# Substitutions in a nanobody against ThiS

The starting design is a nanobody (VHH) modelled against ThiS, a bacterial thiamine biosynthesis protein. It sits with its CDR2 and CDR3 loops against a patch of target loops and the edge of a helix.

Target sequence: MITVNNRDQLDWTENMTVRDILKLMGHTYSLITVTVNDQLVEDEDYDSFIVPDHAFVSVFHLAHGG

Starting nanobody: EVQLVESGGRLVRTGGSLRLSCAASGFTSSNYAIGWFRQAPGKEREVVAAIFSDGGNTWHADFVKGRFTISRDNAKNTVYLQMNSLKPEDTAVYYCAASERPYYISERDYTYWGQGTQVTVSS

Structure prediction before any mutation:
Amino acid sequence: MITVNNRDQLDWTENMTVRDILKLMGHTYSLITVTVNDQLVEDEDYDSFIVPDHAFVSVFHLAHGG
Amino acid sequence: EVQLVESGGRLVRTGGSLRLSCAASGFTSSNYAIGWFRQAPGKEREVVAAIFSDGGNTWHADFVKGRFTISRDNAKNTVYLQMNSLKPEDTAVYYCAASERPYYISERDYTYWGQGTQVTVSS
């Protein structure tokens, strides 16, 4: 299980990336900041950062309506 | 200084098994990744599997899932790649590599490399 924004839980799967989490949450890539266990993950690394099981993920949106 | 020494590459028959070893030393932090990469003749080097230092979280490429298993012996600072059900397309030089940024599987994050060990799988 992965916890997102202290609220939502997602099933963890082997080889799960940050991009996979964003897709499951229905997010696009515009103007977000992502951390995994308080580690910042840059947008160019979304496809190559492997999220460990039981991780705490934070996704912050900086803009609305833009 | 970080040093990685691979061993175990040899000629094996299709369907055979082989275990590669990577002896690692010189890390100043406990927060790192060790990965196995391979390069077949005329091909780009590709990540095969990785093991992260946070208690054994691992990653395996889809093309080896169910056949290869990465593991670690913390007492010996040694990482293994158990290769089962080998196919001729597994023929390559296998490299052990290390990254000081755990959880990444991109080659660009791996800054320390071993010399490589040749694995040849015959039909």

Numbering is sequential along each chain and follows no antibody scheme. In CDR3, the backbones of Y103 and I105 hydrogen-bond to those of target I50 and S48, respectively. Y103 also rests on target F49 and P52, Y104 on target D45 and F49, and I105 on target S48 and I50. At the helix, binder R101 and R108 form salt bridges with target D45, R108 hydrogen-bonds to the backbone of target E44, and binder D109 lies near D45.

In CDR2, F52 lies against target I50, and W59 against target N15 and I50. The adjacent framework residue, H60, makes a backbone hydrogen bond to target N15.

Structures and outcomes are all computed rather than measured, each effect reflecting how a structure prediction model scores the interface. Every step is compared with the baseline, the best design up to that point.

## CDR3 and the edge of CDR2

Step 1 combines D54L in CDR2 with P102I in CDR3, and predicted affinity is about the same. Binder D54 only grazes target P52, and the leucine finds no lasting contact. At position 102, proline and isoleucine both brush target Q39 and F49. Both sites look peripheral, though opposing effects could be cancelling. Neither substitution is kept.

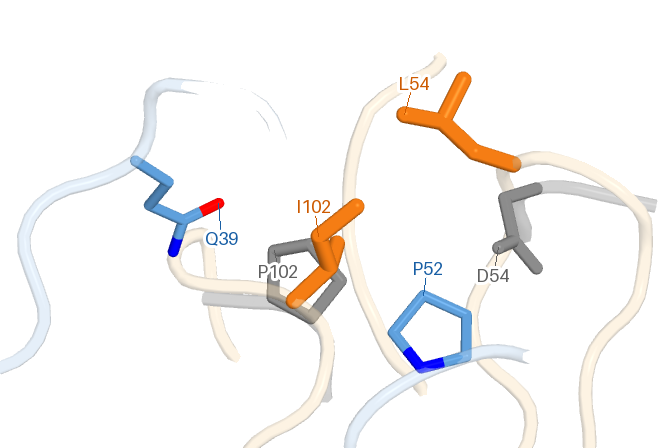
D54L and P102I near target Q39 and P52, with old side chains in gray, new ones in orange and target residues in blue. Only one of the repeated predictions is pictured each time, with dashes for its possible hydrogen bonds; the discussion ignores those that don't recur across predictions.

Step 2 makes Y104E, and the design ranks lower. The tyrosine lies against target D45 and F49, whereas the glutamate variant cannot be placed on the target with confidence. A likely reason is that glutamate gives up the ring that covers F49 and brings a negative charge next to D45. Y104 stays.

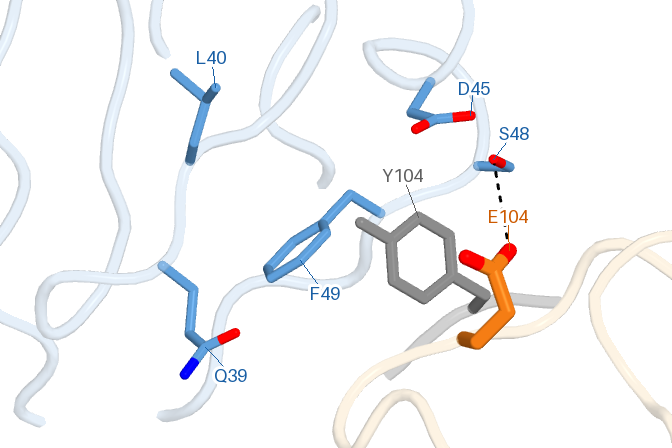
Y104E with target Q39, L40, D45, S48 and F49.

With R101T in step 3, the ranking is essentially unchanged. The arginine's salt bridge to target D45 disappears, and the shorter threonine only skims target Q39. The bridge therefore seems to contribute little, perhaps because binder R108 already pairs with the same aspartate. The baseline retains R101.

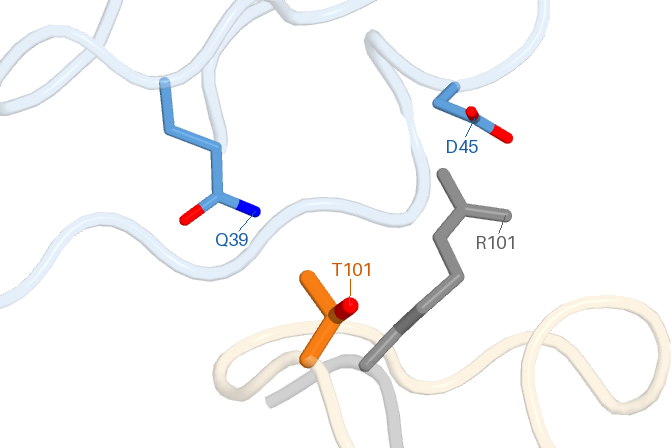
R101T beside target Q39 and D45.

Step 4 introduces I105P, and predicted affinity decreases. The isoleucine sits against target S48 and I50 and shares a backbone hydrogen bond with S48. With proline, no reliable binding arrangement emerges. Proline has no amide hydrogen to donate and restricts the backbone's shape, so it probably disrupts the pairing between CDR3 and the target loop. It is dropped.

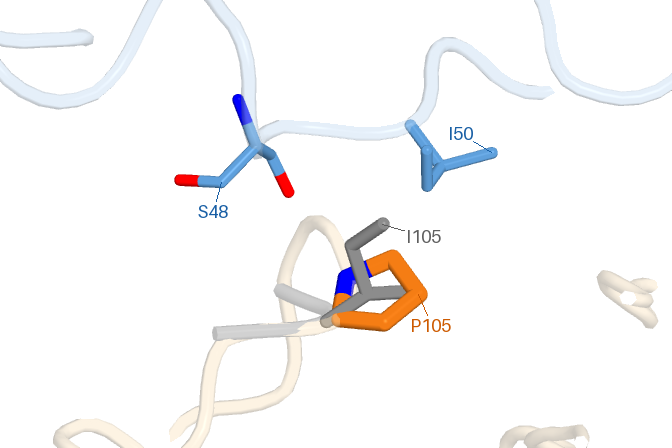
I105P laid onto the baseline's pose, with target S48 and I50.

Step 5 pairs D54G with Y104K, and the variant ranks lower. In the baseline, D54 is at the margin of target P52 and Y104 covers target D45 and F49; afterwards, the nanobody's placement is uncertain. Lysine could in principle complement D45, but it offers F49 no flat surface. The result fits step 2, although added flexibility from the glycine may share the blame. Both are set aside.

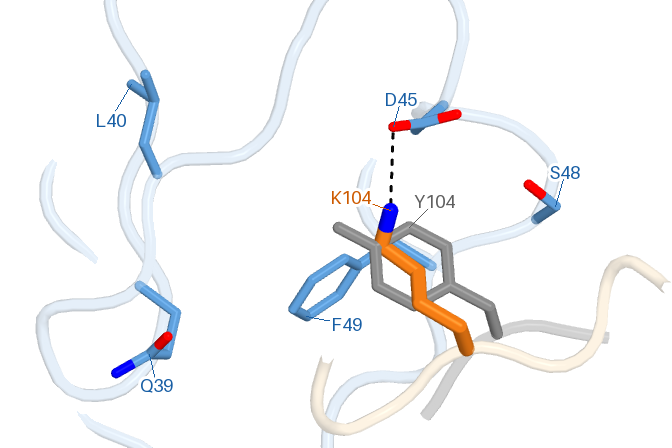
Y104K among target Q39, L40, D45, S48 and F49.

Y104L, in step 6, leaves predicted affinity about level. Leucine lies against target D45 and F49 just as tyrosine does. Read alongside the charged variants, this suggests that position 104 mainly supplies nonpolar surface, with no strict need for a ring or hydroxyl. With nothing gained, the baseline keeps tyrosine.

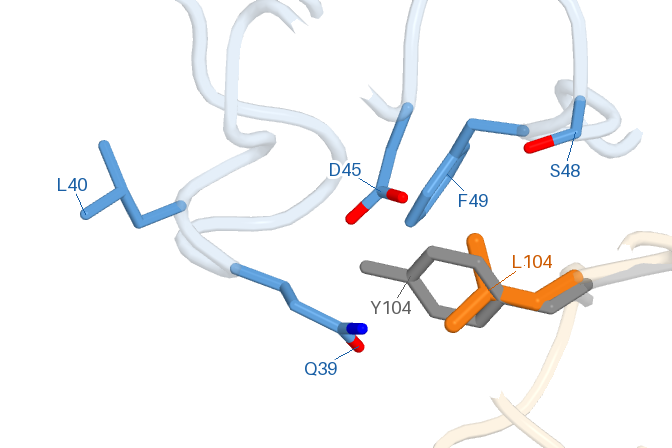
Y104L with target Q39, L40, D45, S48 and F49.

Step 7 makes S106H, which ranks alongside the baseline. Serine and histidine each make only glancing contact with target S48. The larger side chain appears to have room but no useful partner, and it is not carried forward.

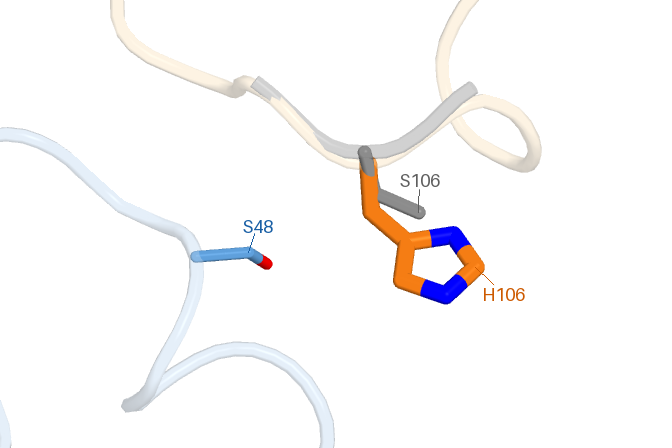
S106H next to target S48.

In step 8, Y104W and I105F go in together, and predicted affinity is lower. The original residues span target D45, S48, F49 and I50 and include the backbone bond to S48. The variant has no dependable pose. Larger rings side by side may crowd a stretch where the two backbones need to approach closely, but this step cannot assign the loss to either substitution. Neither is retained.

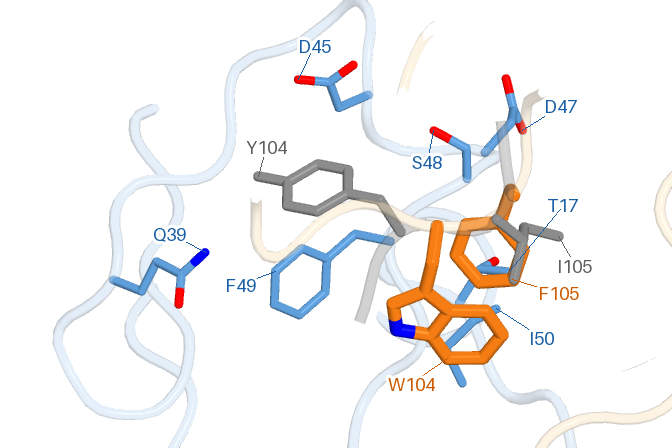
Y104W and I105F laid onto the baseline's pose, with target residues including D45, S48, F49 and I50.

## The target's N15 loop and acidic helix

Step 9 makes W59R, and the design ranks lower. The tryptophan lies across target N15 and I50, linking parts of the chain that are far apart in sequence. With arginine, the prediction does not settle on a convincing complex. A flexible, charged side chain is presumably a poor replacement for a broad ring against nonpolar I50. W59 stays.

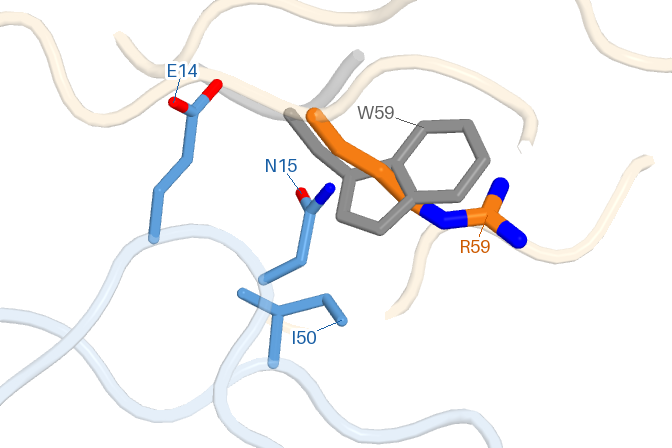
W59R near target E14, N15 and I50.

With R108D in step 10, predicted affinity decreases. The arginine hydrogen-bonds to the backbone of target E44 and forms a salt bridge with target D45, while the aspartate variant has no well-defined placement. Reversing the charge removes the group that makes those interactions and puts a carboxylate by an acidic helix, so repulsion is a plausible cause. The baseline keeps R108.

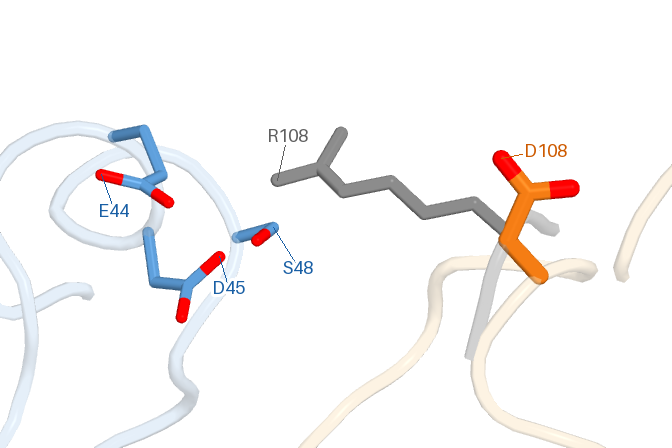
R108D with target E44, D45 and S48.

Step 11 introduces W59Q, and predicted affinity is lower. Where tryptophan covers target N15 and I50, glutamine leaves the binding geometry in doubt. Because glutamine is neutral, charge alone cannot account for the losses at this position. The missing aromatic surface is the more likely common cause, and the substitution is discarded.

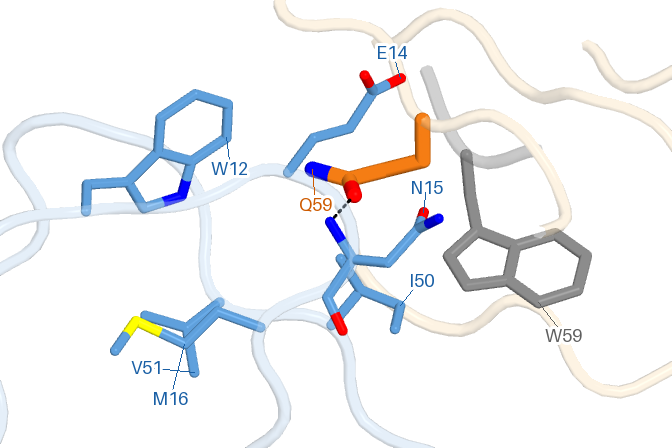
W59Q among target W12, E14, N15, M16, I50 and V51.

Step 12 makes D109Y, and the design ranks higher. Binder D109 holds a negative charge close to that of target D45. The tyrosine instead hydrogen-bonds to D45 and rests against it. The gain probably reflects both relief of repulsion and the new contact, in proportions this step cannot separate. D109Y enters the baseline.

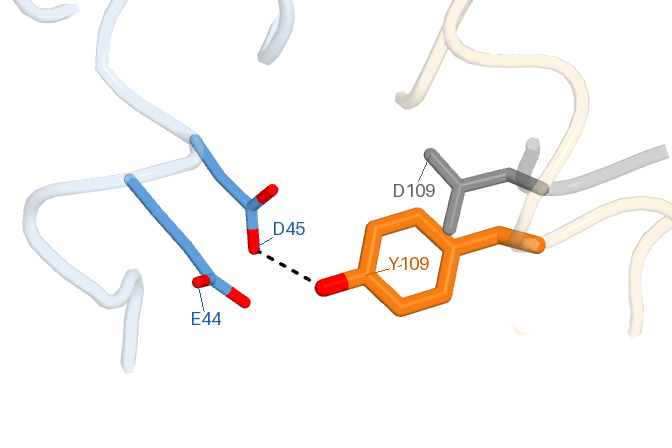
D109Y beside target E44 and D45.

## Along and around the target's S48–P52 loop

Step 13 makes P102I on its own, and predicted affinity increases. Both side chains make only faint contact with target Q39 and F49, so the contacts do not explain the gain. Removing proline may let CDR3 adjust its shape. The same substitution shows no benefit in step 1, where it comes with D54L and without Y109, and either difference could matter. P102I is carried forward.

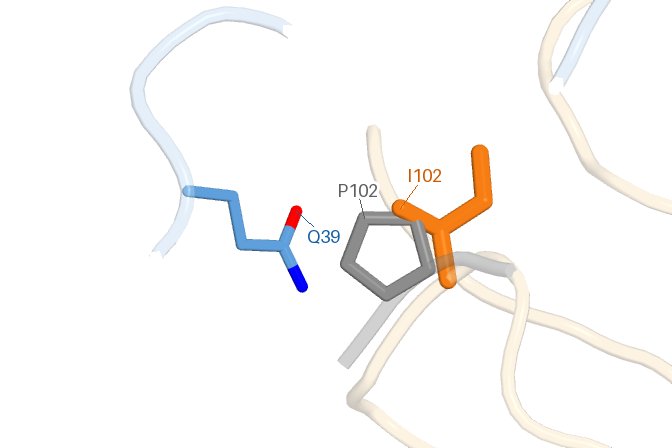
P102I near target Q39.

Step 14 combines N57T with I105V, and predicted affinity is higher. In CDR2, threonine sits against target P52 as asparagine does. In CDR3, valine preserves the backbone bond to target S48 and the packing against S48 and I50. These compact, β-branched residues may fit a little more neatly, but the unchanged contacts offer no clear explanation and neither substitution can be credited alone. Both join the baseline.

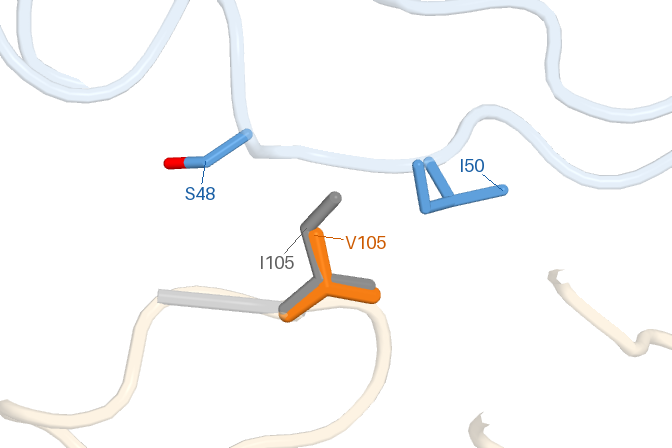
I105V with target S48 and I50.

Y103H, in step 15, ranks lower. Histidine keeps the tyrosine's contacts with target F49 and P52 and its backbone pairing with target I50, and it adds a hydrogen bond to the I50 backbone. The contacts alone therefore do not account for the loss. One possibility is that a smaller, more polar ring covers this nonpolar patch less well, at a cost the extra bond does not repay. Y103 stays.

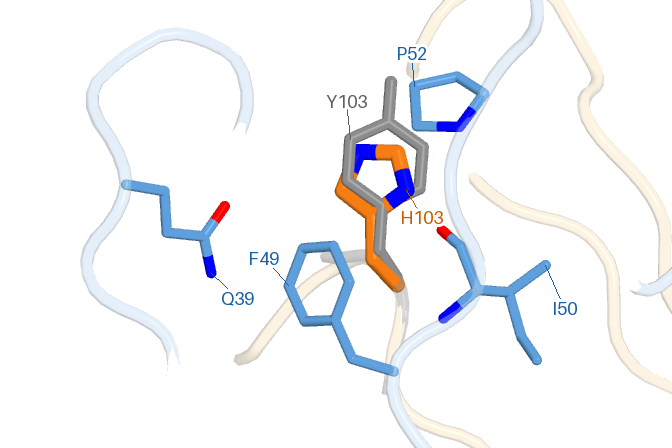
Y103H with target Q39, F49, I50 and P52.

Step 16 introduces S106D, and predicted affinity holds roughly steady. Aspartate, like serine, just brushes target S48. Together with the histidine in step 7, this suggests a position that tolerates changes of both size and charge. The serine remains.

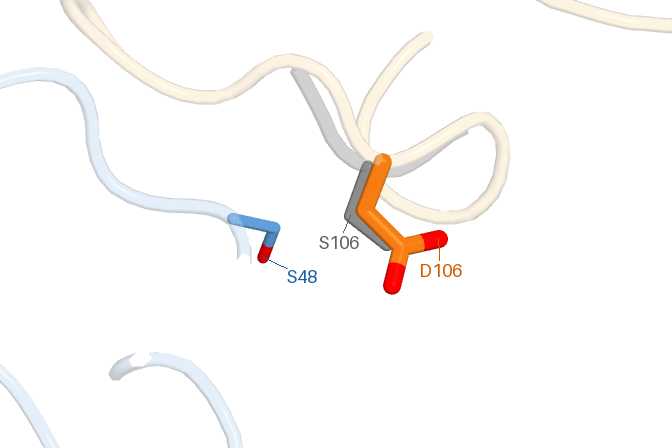
S106D next to target S48.

## The flanks at target E44 and N15

Step 17 makes R108I, and the design ranks about the same. The arginine's bonds to target E44 and D45 are lost, and isoleucine has no persistent contact with the target. Elsewhere, binder T58 gains a hydrogen bond to target E14, which may compensate. Binder Y109 also now engages D45, possibly making the arginine less important. The contrast with R108D suggests that a negative charge here costs more than a missing salt bridge, though the two steps have different baselines. R108 is retained.

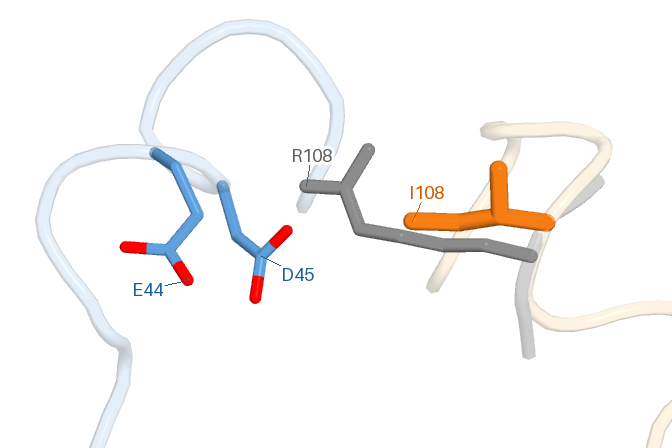
R108I beside target E44 and D45.

Step 18 pairs W59M with Y103I, and predicted affinity is far lower. In the baseline, W59 covers target N15 and I50, while Y103 lies on target F49 and P52 and pairs with the I50 backbone. The variant cannot be positioned with any certainty. Both replacements are hydrophobic, which suggests that nonpolar character alone is not enough at one or both sites. Single substitutions at each also rank lower, but the shares of this large loss are unknown. Neither is kept.

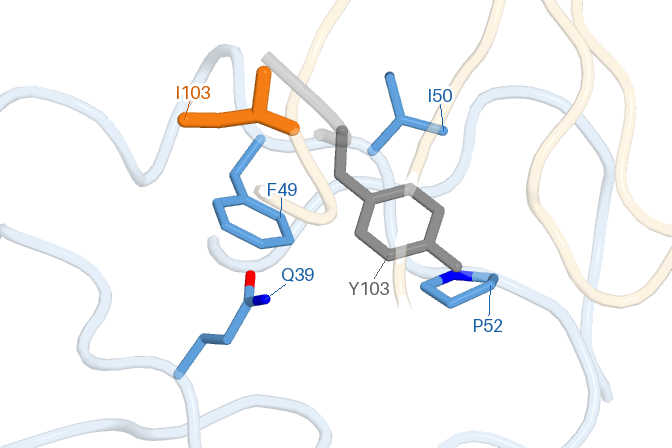
Y103I with target Q39, F49, I50 and P52.

With T58S in step 19, the ranking hardly moves. Threonine lightly contacts target E14 and N15, and serine keeps only a passing contact with N15. The threonine's methyl group seems to add little, and the baseline is unchanged.

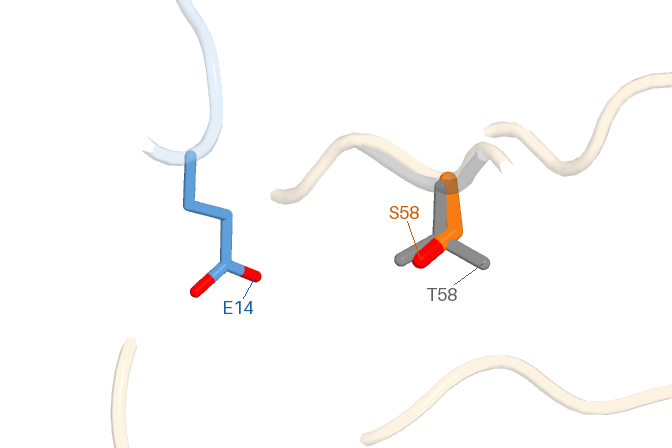
T58S near target E14.

## The whole interface

The best design overall is the baseline set in step 14, which carries N57T, P102I, I105V and D109Y. It ranks far higher than the starting design, and its interface is predicted with moderate confidence.

Final nanobody: EVQLVESGGRLVRTGGSLRLSCAASGFTSSNYAIGWFRQAPGKEREVVAAIFSDGGTTWHADFVKGRFTISRDNAKNTVYLQMNSLKPEDTAVYYCAASERIYYVSERYYTYWGQGTQVTVSS

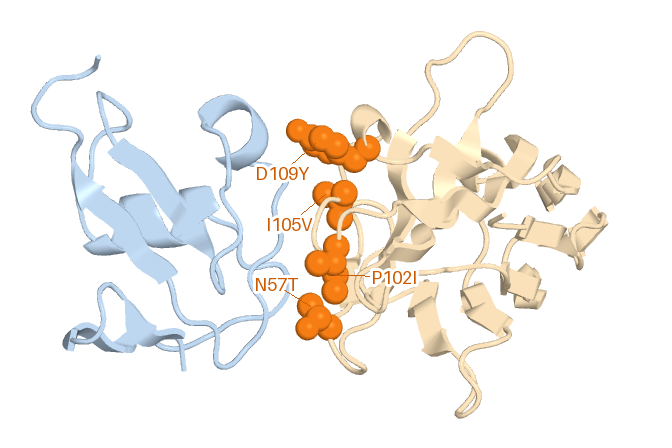
The whole final complex, with the target in pale blue, the binder in pale orange and the side chains that differ from the start as orange spheres.

The predictions favor a binder whose CDR3 pairs its backbone with target S48 and I50 and covers the surrounding loop with uncharged side chains. At binder position 103, they prefer tyrosine over histidine against target F49 and P52. Position 104 calls for nonpolar surface against target F49, which tyrosine and leucine supply about equally. Position 105 suits a β-branched residue, valine or isoleucine, that preserves the backbone bond.

In CDR2, the predictions favor tryptophan at position 59, across target N15 and I50. Binder F52 on target I50, T57 on target P52 and the H60 backbone bond to target N15 complete this side, although none is tested in isolation.

At the acidic helix, tyrosine is preferred to aspartate at binder position 109. R108 complements target E44 and D45, but neutral isoleucine does about as well in a design containing Y109. Isoleucine at binder position 102 is favored in that background too, for reasons the contacts leave open. Binder positions 58, 101 and 106 tolerate the substitutions tried.

For higher predicted affinity, avoid negative charge at binder positions 104, 108 and 109, proline at 105, and replacement of the large aromatic rings at 59 and 103. Lysine at 104 and extra bulk at 104 and 105 also look unfavorable, though that evidence comes only from paired substitutions.